# Designing an antibody Fv against dynein light chain

Target, dynein light chain: MGENKAEIKDTDMTDEMQKQAVQCALQALEQHSPECNVAANIKREFDRRYSPTWHCVVGRNFSSCVTHETNHFIFAYLGHVALLLFKSS

Starting Fv, with the heavy chain (HC) and light chain (LC) each numbered sequentially: VH: QVQLVQSGAEVKKPGSSVKVSCKASGGIFSDYIISWVRQAPGQGLEWMGGIQLYYGTANYAQKFQGRVTITADESTSTAYMELSSLRSEDTAVYYCARSEMPSPSFDFWGQGTLVTVSS VL: DIVMTQSPDSLAVSLGERATINCKSSQSFYIIGIKLNPVAWYQQKPGQPPKLLIYWGSDRASGVPDRFSGSGSGTDFTLTISSLQAEDVAVYYCQQTYTTPRTFGQGTKVEIK

Here is the predicted structure of the unmutated complex.
């Protein structure tokens, strides 16, 4: 089948947190069809593991401008889907 | 401490069904993904499918699609795996195992349930 | 499905010596920008369920002795037991955690020489 391309585009997370974010997103994408449920799953897991309050956007073509806590931001492509995940507040 | 306790061994006829339970204790049940992995005598490990408990969504290995149903009951903290149209090659020990997002690895396992299918 | 192939099928090692188990995947696990090695290793003793040793290729699970280590990247992954103990006699399985279906290697039996 086709190649599953994934790429971290921008982040200030630690390496461990980046691994958690990518693995969480890959798993959520396998288990959920609607992208809104994928984003909710990822946000919930990060709130649980790293304390509130996390925000997550999953989609195919969007612009964003966000303010985030230092070391709590990632933007990545996972195949044809973009992931924005960050902590604010 | 997380613990998974499975139902007892079963002997079944070909063509019948079996339903194995996996009761979880410790932790928060809805945080788990409960997966089912089987091991035929003298053989390796084979993943059958799993359920993400928070959303109640299950996925299955293609090999078992149509024969396996994985469900859960939050009020009793119990997951179930039902395998239908049993054949002799379904004789195996059936394990439930937990993973917790974002880690997909199986960090806690049930004791296993031997299912024997014989005519 | 991603095939995980272990070598050797069995291994005899003297007490206190190094044991090395290899696992090769049919597909590379590459993510641009970070090395996520989605490989786990399990130990299984007779009559017991598997026990998680290593996840993400090299991270040791809680309570696992530091003589167990994982390494590798791409398609080639290794479990190393730096100083084999009597209690390490078991069958060892690798597993890819990248995609479904989750697939395991065929197992490697480790014995004391």
């Amino acid at each position: 089948m086709g190649e599953n391309k994934a790429e971290i585009k921008d982040t200030d997370m630690t390496d461990e947190m980046q691994k958690q974010a990518v693995q969480c997103a890959l798993q959520a994408l396998e288990q959920h069809s609607p992208e809104c449920n994928v984003a909710a799953n990822i946000k919930r897991e990060f709130d649980r593991r790293y304390s509130p309050t996390w925000h997550c956007v999953v989609g195919r073509n969007f612009s964003s401008c966000v303010t985030h806590e230092t070391n709590h931001f990632i933007f990545a492509y996972l195949g044809h889907v973009a992931l924005l995940l960050f902590k604010s507040s | 401490q997380v613990q998974l306790v499975q139902s007892g061994a079963e002997v079944k006829k070909p063509g019948s069904s079996v339903k194995v339970s996996c009761k979880a204790s410790g932790g928060i049940f809805s945080d788990y993904i409960i997966s089912w992995v089987r091991q035929a005598p003298g053989q390796g490990l084979e993943w059958m499918g799993g359920i993400q408990l928070y959303y109640g969504t299950a996925n299955y290995a293609q090999k078992f699609q149509g024969r396996v149903t994985i469900t859960a009951d939050e009020s009793t903290s119990t997951a179930y795996m039902e395998l239908s149209s049993l054949r002799s090659e379904d004789t195996a020990v059936y394990y439930c195992a937990r993973s917790e997002m974002p880690s997909p690895s199986f960090d806690f396992w049930g004791q296993g349930t031997l299912v024997t299918v014989s005519s | 499905d991603i095939v995980m192939t272990q070598s050797p099928d069995s291994l005899a090692v003297s007490l206190g010596e190094r044991a090395t188990i290899n696992c090769k995947s049919s597909q590379s696990f590459y993510i641009i920008g970070i090395k996520l090695n989605p490989v786990a290793w399990y130990q299984q003793k007779p009559g017991q369920p598997p026990k998680l040793l290593i996840y993400w290729g090299s991270d040791r699970a809680s309570g696992v002795p530091d003589r167990f280590s994982g390494s590798g990247s791409g398609t080639d992954f290794t479990l190393t037991i730096s100083s084999l103990q009597a209690e390490d006699v078991a069958v060892y399985y690798c597993q890819q955690t990248y995609t479904t279906p989750r697939t395991f290697g065929q197992g490697t039996k480790v014995e004391i020489k």

All structures and binding effects described here are computed, not measured.

## Trial 1: LC T100E/R102N

Problem: In CDR-L3, the backbone of T100 hydrogen-bonds to target E30, and R102 forms a salt bridge with the same glutamate. What happens when they become glutamate and asparagine?

Solution: Predicted binding is greatly reduced, so the starting design stays. The variant cannot be placed reliably on the target. Removing a positive charge and adding a negative one near target E30 probably creates repulsion, though the two effects are not separated.

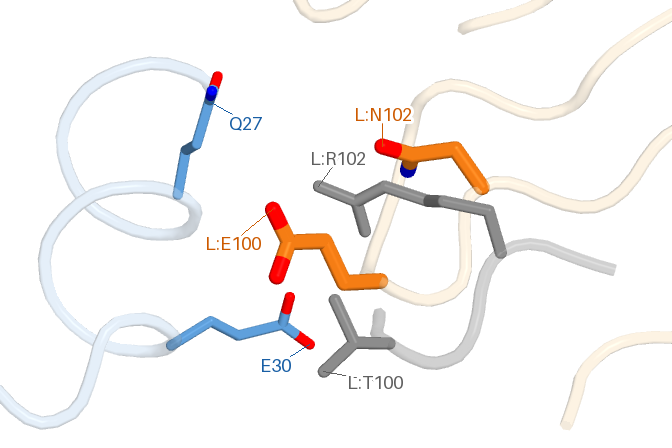
LC T100E/R102N by target Q27 and E30, with old side chains gray, new ones orange and target residues blue. Only one of the repeated predictions is pictured each time, with dashes for its possible hydrogen bonds; the text follows the consensus of the predictions, so the two can differ.

## Trial 2: HC Y54F / LC P38F

Problem: HC Y54 in CDR-H2 rests against target R44, while LC P38 in CDR-L1 only grazes target Q23. How does phenylalanine fare at both positions?

Solution: The pair is predicted to improve binding and becomes the best design so far. HC F54 keeps the R44 contact, LC F38 lies against target Q23 and L26, and LC W56 gains a hydrogen bond to Q23. LC W56 and D59 also move away from target E16, easing a like-charge encounter for D59. Covering the hydrophobic L26 plausibly helps, but neither mutation can be credited alone.

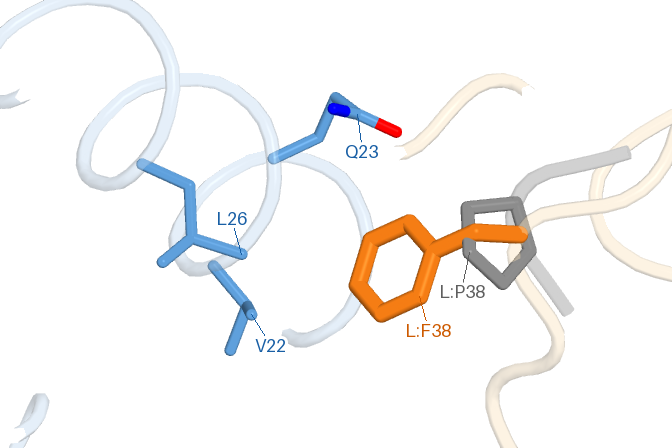
LC P38F with target V22, Q23 and L26.

## Trial 3: HC F54N / LC I34Q

Problem: HC F54 leans on target R44, and LC I34 in CDR-L1 nestles against target I8, Q18 and K19. Can polar amides take their places?

Solution: The variant comes out behind in the prediction and is dropped. HC N54 loses R44 and only brushes target E45 and R48. LC Q34 retains I8 and K19 and hydrogen-bonds to Q18. That bond may not repay the nonpolar surface lost across the two sites.

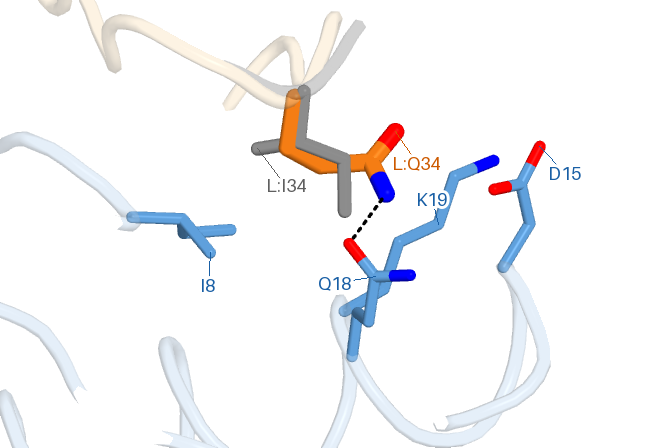
LC I34Q with target I8, D15, Q18 and K19.

## Trial 4: HC Y55D / LC F38W

Problem: HC Y55 in CDR-H2 hydrogen-bonds to target N41, and LC F38 covers target Q23 and L26. What follows from an acid at the first site and a larger ring at the second?

Solution: Predicted affinity decreases sharply, and both mutations are discarded. No dependable binding arrangement emerges. Tryptophan may crowd the target helix, or aspartate may be a poor substitute for the aromatic ring.

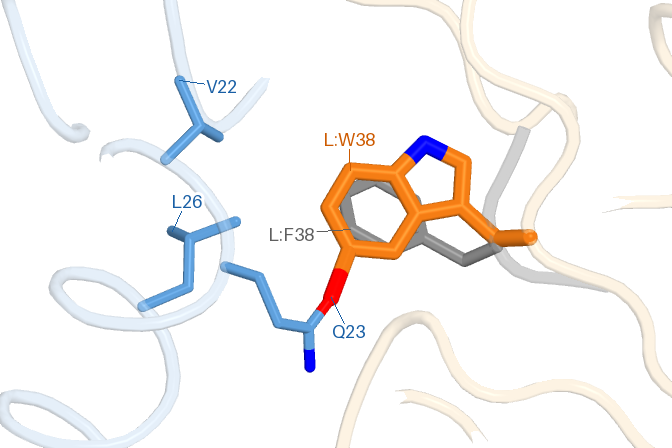
LC F38W with target V22, Q23 and L26.

## Trial 5: LC I32T

Problem: I32 in CDR-L1 touches target K5 and E7, and its backbone pairs with that of target A6 and I8. Does a smaller, polar side chain matter here?

Solution: Predicted binding is essentially unchanged, so I32 stays. T32 loses K5 but keeps E7 and the backbone hydrogen bonds. Threonine, like isoleucine, is beta-branched, which likely suits this pairing with the target strand.

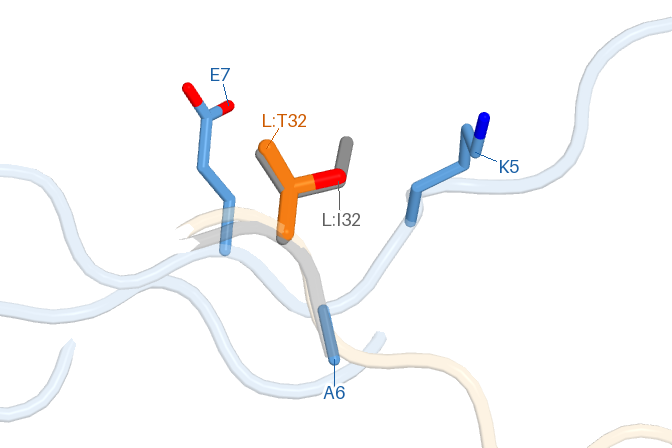
LC I32T with target K5, A6 and E7.

## Trial 6: LC I32F/L36N

Problem: While I32 lies along the target strand, L36 in the same loop contacts target K19 and V22 on a helix. What do phenylalanine and asparagine do in their places?

Solution: They are predicted to impair binding severely and are not kept. The position of the Fv becomes uncertain. A bulky ring might disturb the strand pairing, and asparagine would offer little hydrophobic cover to target V22. Either could be responsible.

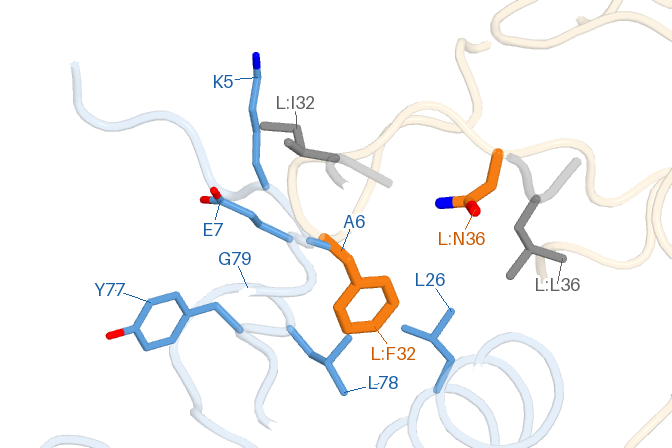
LC I32F/L36N laid onto the earlier design's pose, with target K5, A6, E7, L26, Y77, L78 and G79.

## Trial 7: HC Y55W

Problem: Y55 makes a hydrogen bond to target N41. What if it becomes tryptophan?

Solution: The variant comes out about level in the prediction, and Y55 remains. W55 trades the hydrogen bond for packing against target A40 and N41, while LC D59 loses a salt bridge to target K19. The gains and losses seem to cancel.

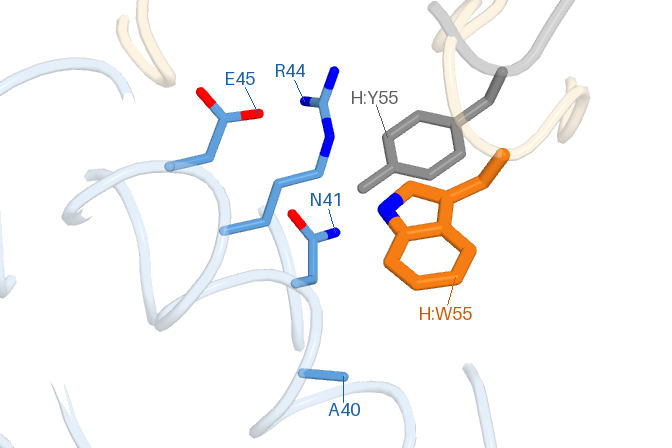
HC Y55W with target A40, N41, R44 and E45.

## Trial 8: LC I32V

Problem: I32 contacts target K5 and E7 and pairs its backbone with target A6 and I8. What is the effect of trimming it to valine?

Solution: Predicted affinity holds roughly steady, leaving the best design so far in place. Like threonine, V32 gives up K5 and preserves the rest. Backbone pairing appears to matter more than side-chain reach.

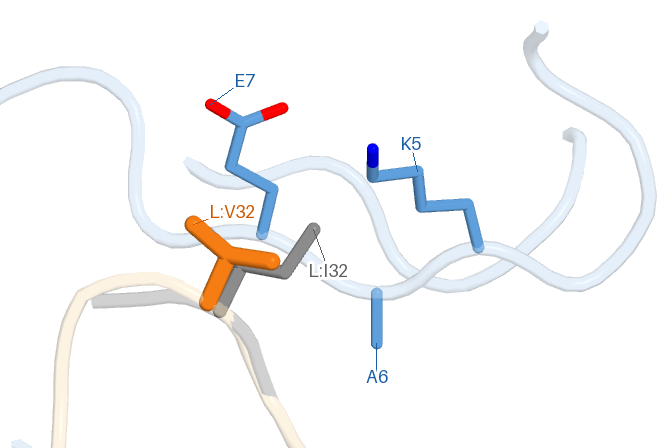
LC I32V with target K5, A6 and E7.

## Trial 9: LC Y30E

Problem: Y30 in CDR-L1 has only glancing contact with target K5 and A6. How does glutamate behave near that lysine?

Solution: Predicted binding is about the same, and the mutation is left out. E30 on the LC finds no lasting partner, suggesting that this position is peripheral.

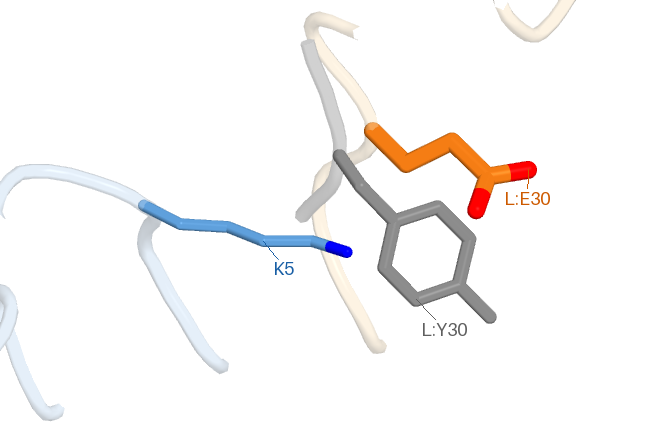
LC Y30E with target K5.

## Trial 10: HC P102G

Problem: P102 in CDR-H3 sits against target Q20 and C24, with a backbone hydrogen bond to target Q27. What happens when rigid proline becomes flexible glycine?

Solution: Predicted affinity increases, making this the best design so far. G102 touches the target only lightly, but contacts around it rearrange. The HC M101 backbone switches from target R48 to Q27, and HC Q52 replaces Y55 in hydrogen-bonding to target N41. The contacts show no clear net gain, but removing proline may let the loop settle more comfortably.

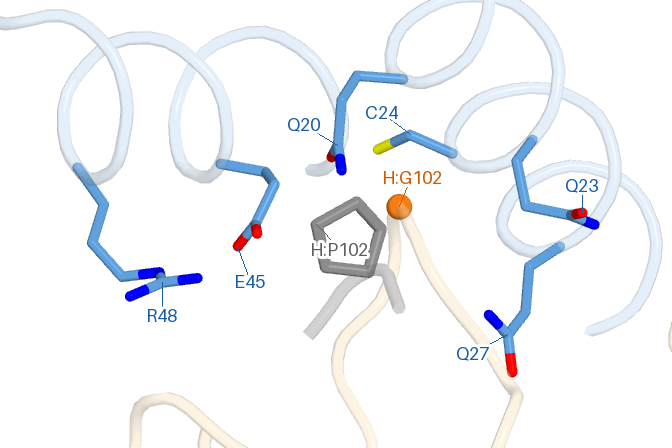
HC P102G with target Q20, Q23, C24, Q27, E45 and R48.

## Trial 11: HC G102S

Problem: G102 skims target K19, Q20, Q23, C24 and E45. What does serine change?

Solution: Predicted binding is improved, and S102 is carried forward. It fits against target Q20 and E45, hydrogen-bonds to E45 through both backbone and side chain, and also bonds to target R49. A small hydroxyl group that can donate and accept hydrogen bonds seems well matched to these oppositely charged neighbors.

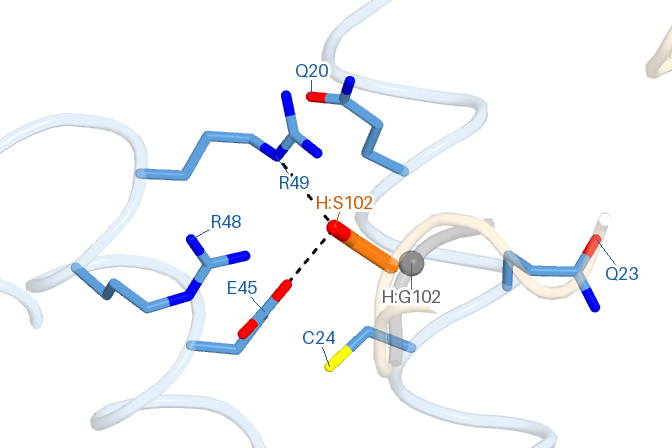
HC G102S with target Q20, Q23, C24, E45, R48 and R49.

## Trial 12: LC S28D

Problem: S28 in CDR-L1 has no persistent contact with the target. Does aspartate make a difference?

Solution: The prediction shows no real change in binding, so S28 stays. D28 does form a salt bridge with target K5, but an ion pair at the edge of an interface competes with water and may add little.

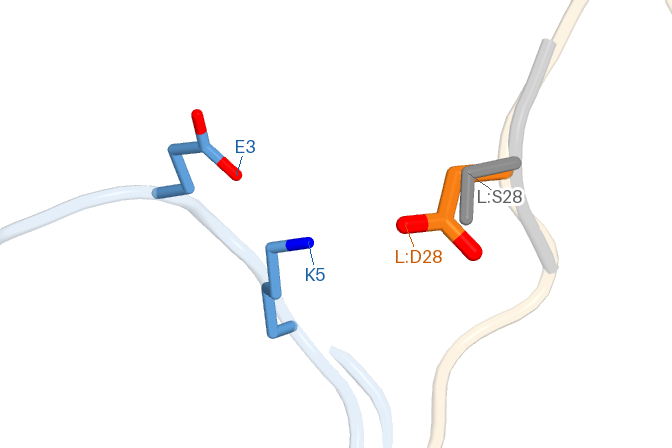
LC S28D with target E3 and K5.

## Trial 13: HC M101K

Problem: M101 in CDR-H3 lies against target Q27, A28 and E45, and its backbone bonds to Q27. How does lysine compare, with that glutamate nearby?

Solution: Lysine is predicted to impair binding, and methionine is retained. K101 keeps the backbone bond and E45 contact and hydrogen-bonds to target N41, but it leaves A28 and brings its charge close to target R44. HC S102 also loses its backbone bond to E45. The site apparently prefers an uncharged, hydrophobic side chain.

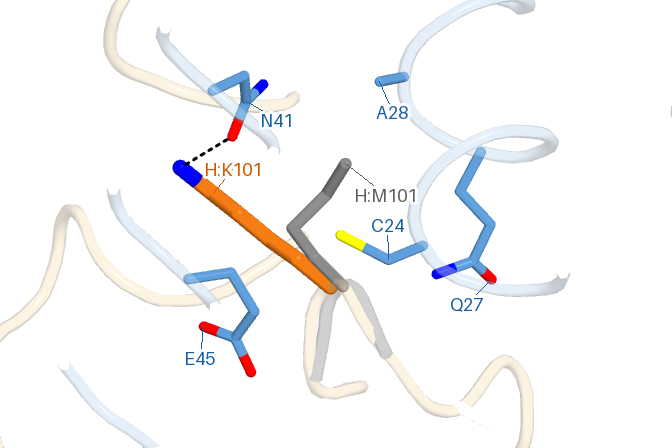
HC M101K with target C24, Q27, A28, N41 and E45.

## Trial 14: HC Q52T/E100Y

Problem: Q52 in CDR-H2 hydrogen-bonds to target N41. E100 in CDR-H3 bonds to target Q27 through its backbone and forms salt bridges with target R48 and R49, although it is also near target E45. How do threonine and tyrosine fare?

Solution: This pair comes out behind in the prediction and is set aside. T52 bonds to target Q31 instead of N41. Y100 keeps the backbone bond and rests on R48, but the salt bridges vanish, as does the bond from HC S102 to R49. Losing the charge is a plausible cost, though Q52T may contribute too.

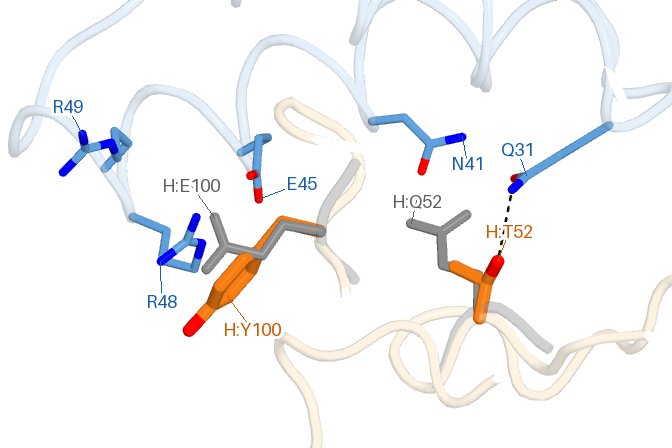
HC Q52T/E100Y with target Q31, N41, E45, R48 and R49.

## Trial 15: HC Q52S

Problem: Q52 reaches target N41 with its amide. Can serine serve in its place?

Solution: Predicted affinity decreases, so Q52 stays. S52 makes no stable contact, HC D31 loses its salt bridge to target R44, and HC M101 loses its packing against target Q27 and A28. Like threonine, serine is probably too short to reach N41.

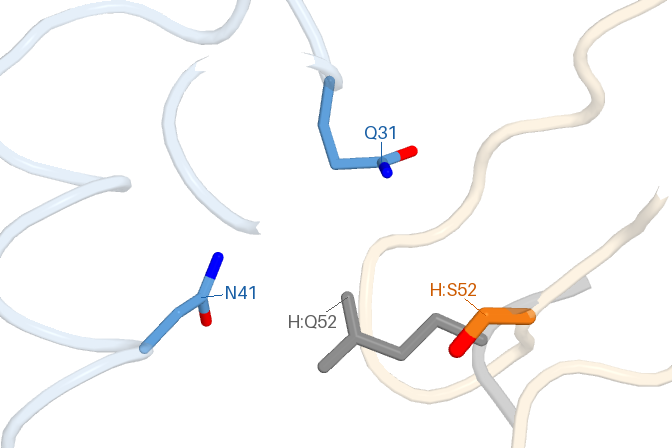
HC Q52S with target Q31 and N41.

## Trial 16: HC D31P

Problem: D31 in CDR-H1 forms a salt bridge with target R44 and touches target R48. What does proline do here?

Solution: Predicted binding is reduced, and D31 is kept. P31 still touches R48 but cannot pair with R44, and HC S102 loses its backbone bond to target E45. This arginine-rich patch likely favors an acidic partner.

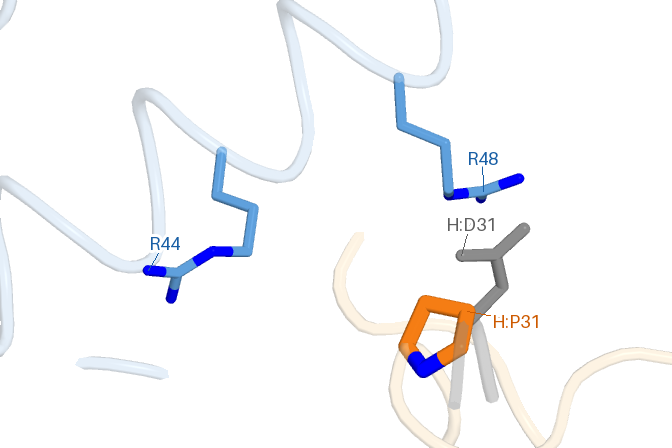
HC D31P with target R44 and R48.

## Trial 17: LC F38Y

Problem: F38 lies against target Q23 and L26. What follows from adding a hydroxyl to its ring?

Solution: The variant comes out far behind in the prediction, so F38 remains. Y38 keeps L26 but loses Q23, and LC D59 ends up near the like-charged target E16. The contacts alone do not explain so large a drop. The site may lack room for anything beyond phenylalanine, which would also fit the tryptophan variant in trial 4.

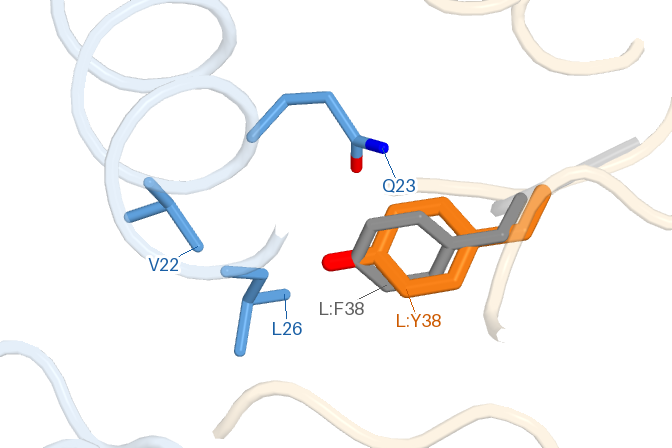
LC F38Y with target V22, Q23 and L26.

## The final design and what the target wants

The best design overall comes from trial 11 and carries HC Y54F/P102S and LC P38F. Its predicted binding is greatly improved over the start, and its interface is modelled with confidence.

Final sequence: VH: QVQLVQSGAEVKKPGSSVKVSCKASGGIFSDYIISWVRQAPGQGLEWMGGIQLFYGTANYAQKFQGRVTITADESTSTAYMELSSLRSEDTAVYYCARSEMSSPSFDFWGQGTLVTVSS VL: DIVMTQSPDSLAVSLGERATINCKSSQSFYIIGIKLNFVAWYQQKPGQPPKLLIYWGSDRASGVPDRFSGSGSGTDFTLTISSLQAEDVAVYYCQQTYTTPRTFGQGTKVEIK

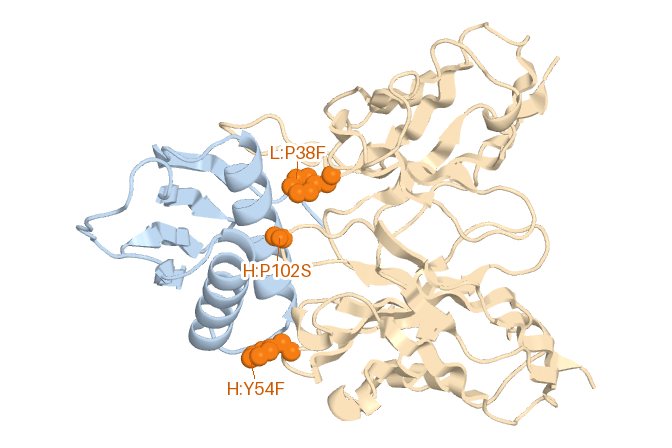
The final complex, with the target pale blue, the binder pale orange and side chains that differ from the start as orange spheres.

On the HC, the predictions favor aspartate at 31, and probably glutamate at 100, facing target R44, R48 and R49. They favor methionine over lysine at 101 beside target A28, and serine over glycine or proline at 102 to bond with target E45 and R49. Position 52 seems to need glutamine's reach toward target N41, while aromatic rings suit 54 and 55.

On the LC, they favor phenylalanine at 38 against target Q23 and L26, and backbone pairing with the target strand at 32, where isoleucine, valine and threonine all serve. Paired mutations suggest, less firmly, keeping 34 and 36 hydrophobic and preserving T100 and R102 near target Q27 and E30.

The predictions argue against tyrosine and possibly tryptophan at LC 38, short side chains at HC 52, and making CDR-L3 more negative near target E30. Acids at LC 28 or 30 bring no predicted gain.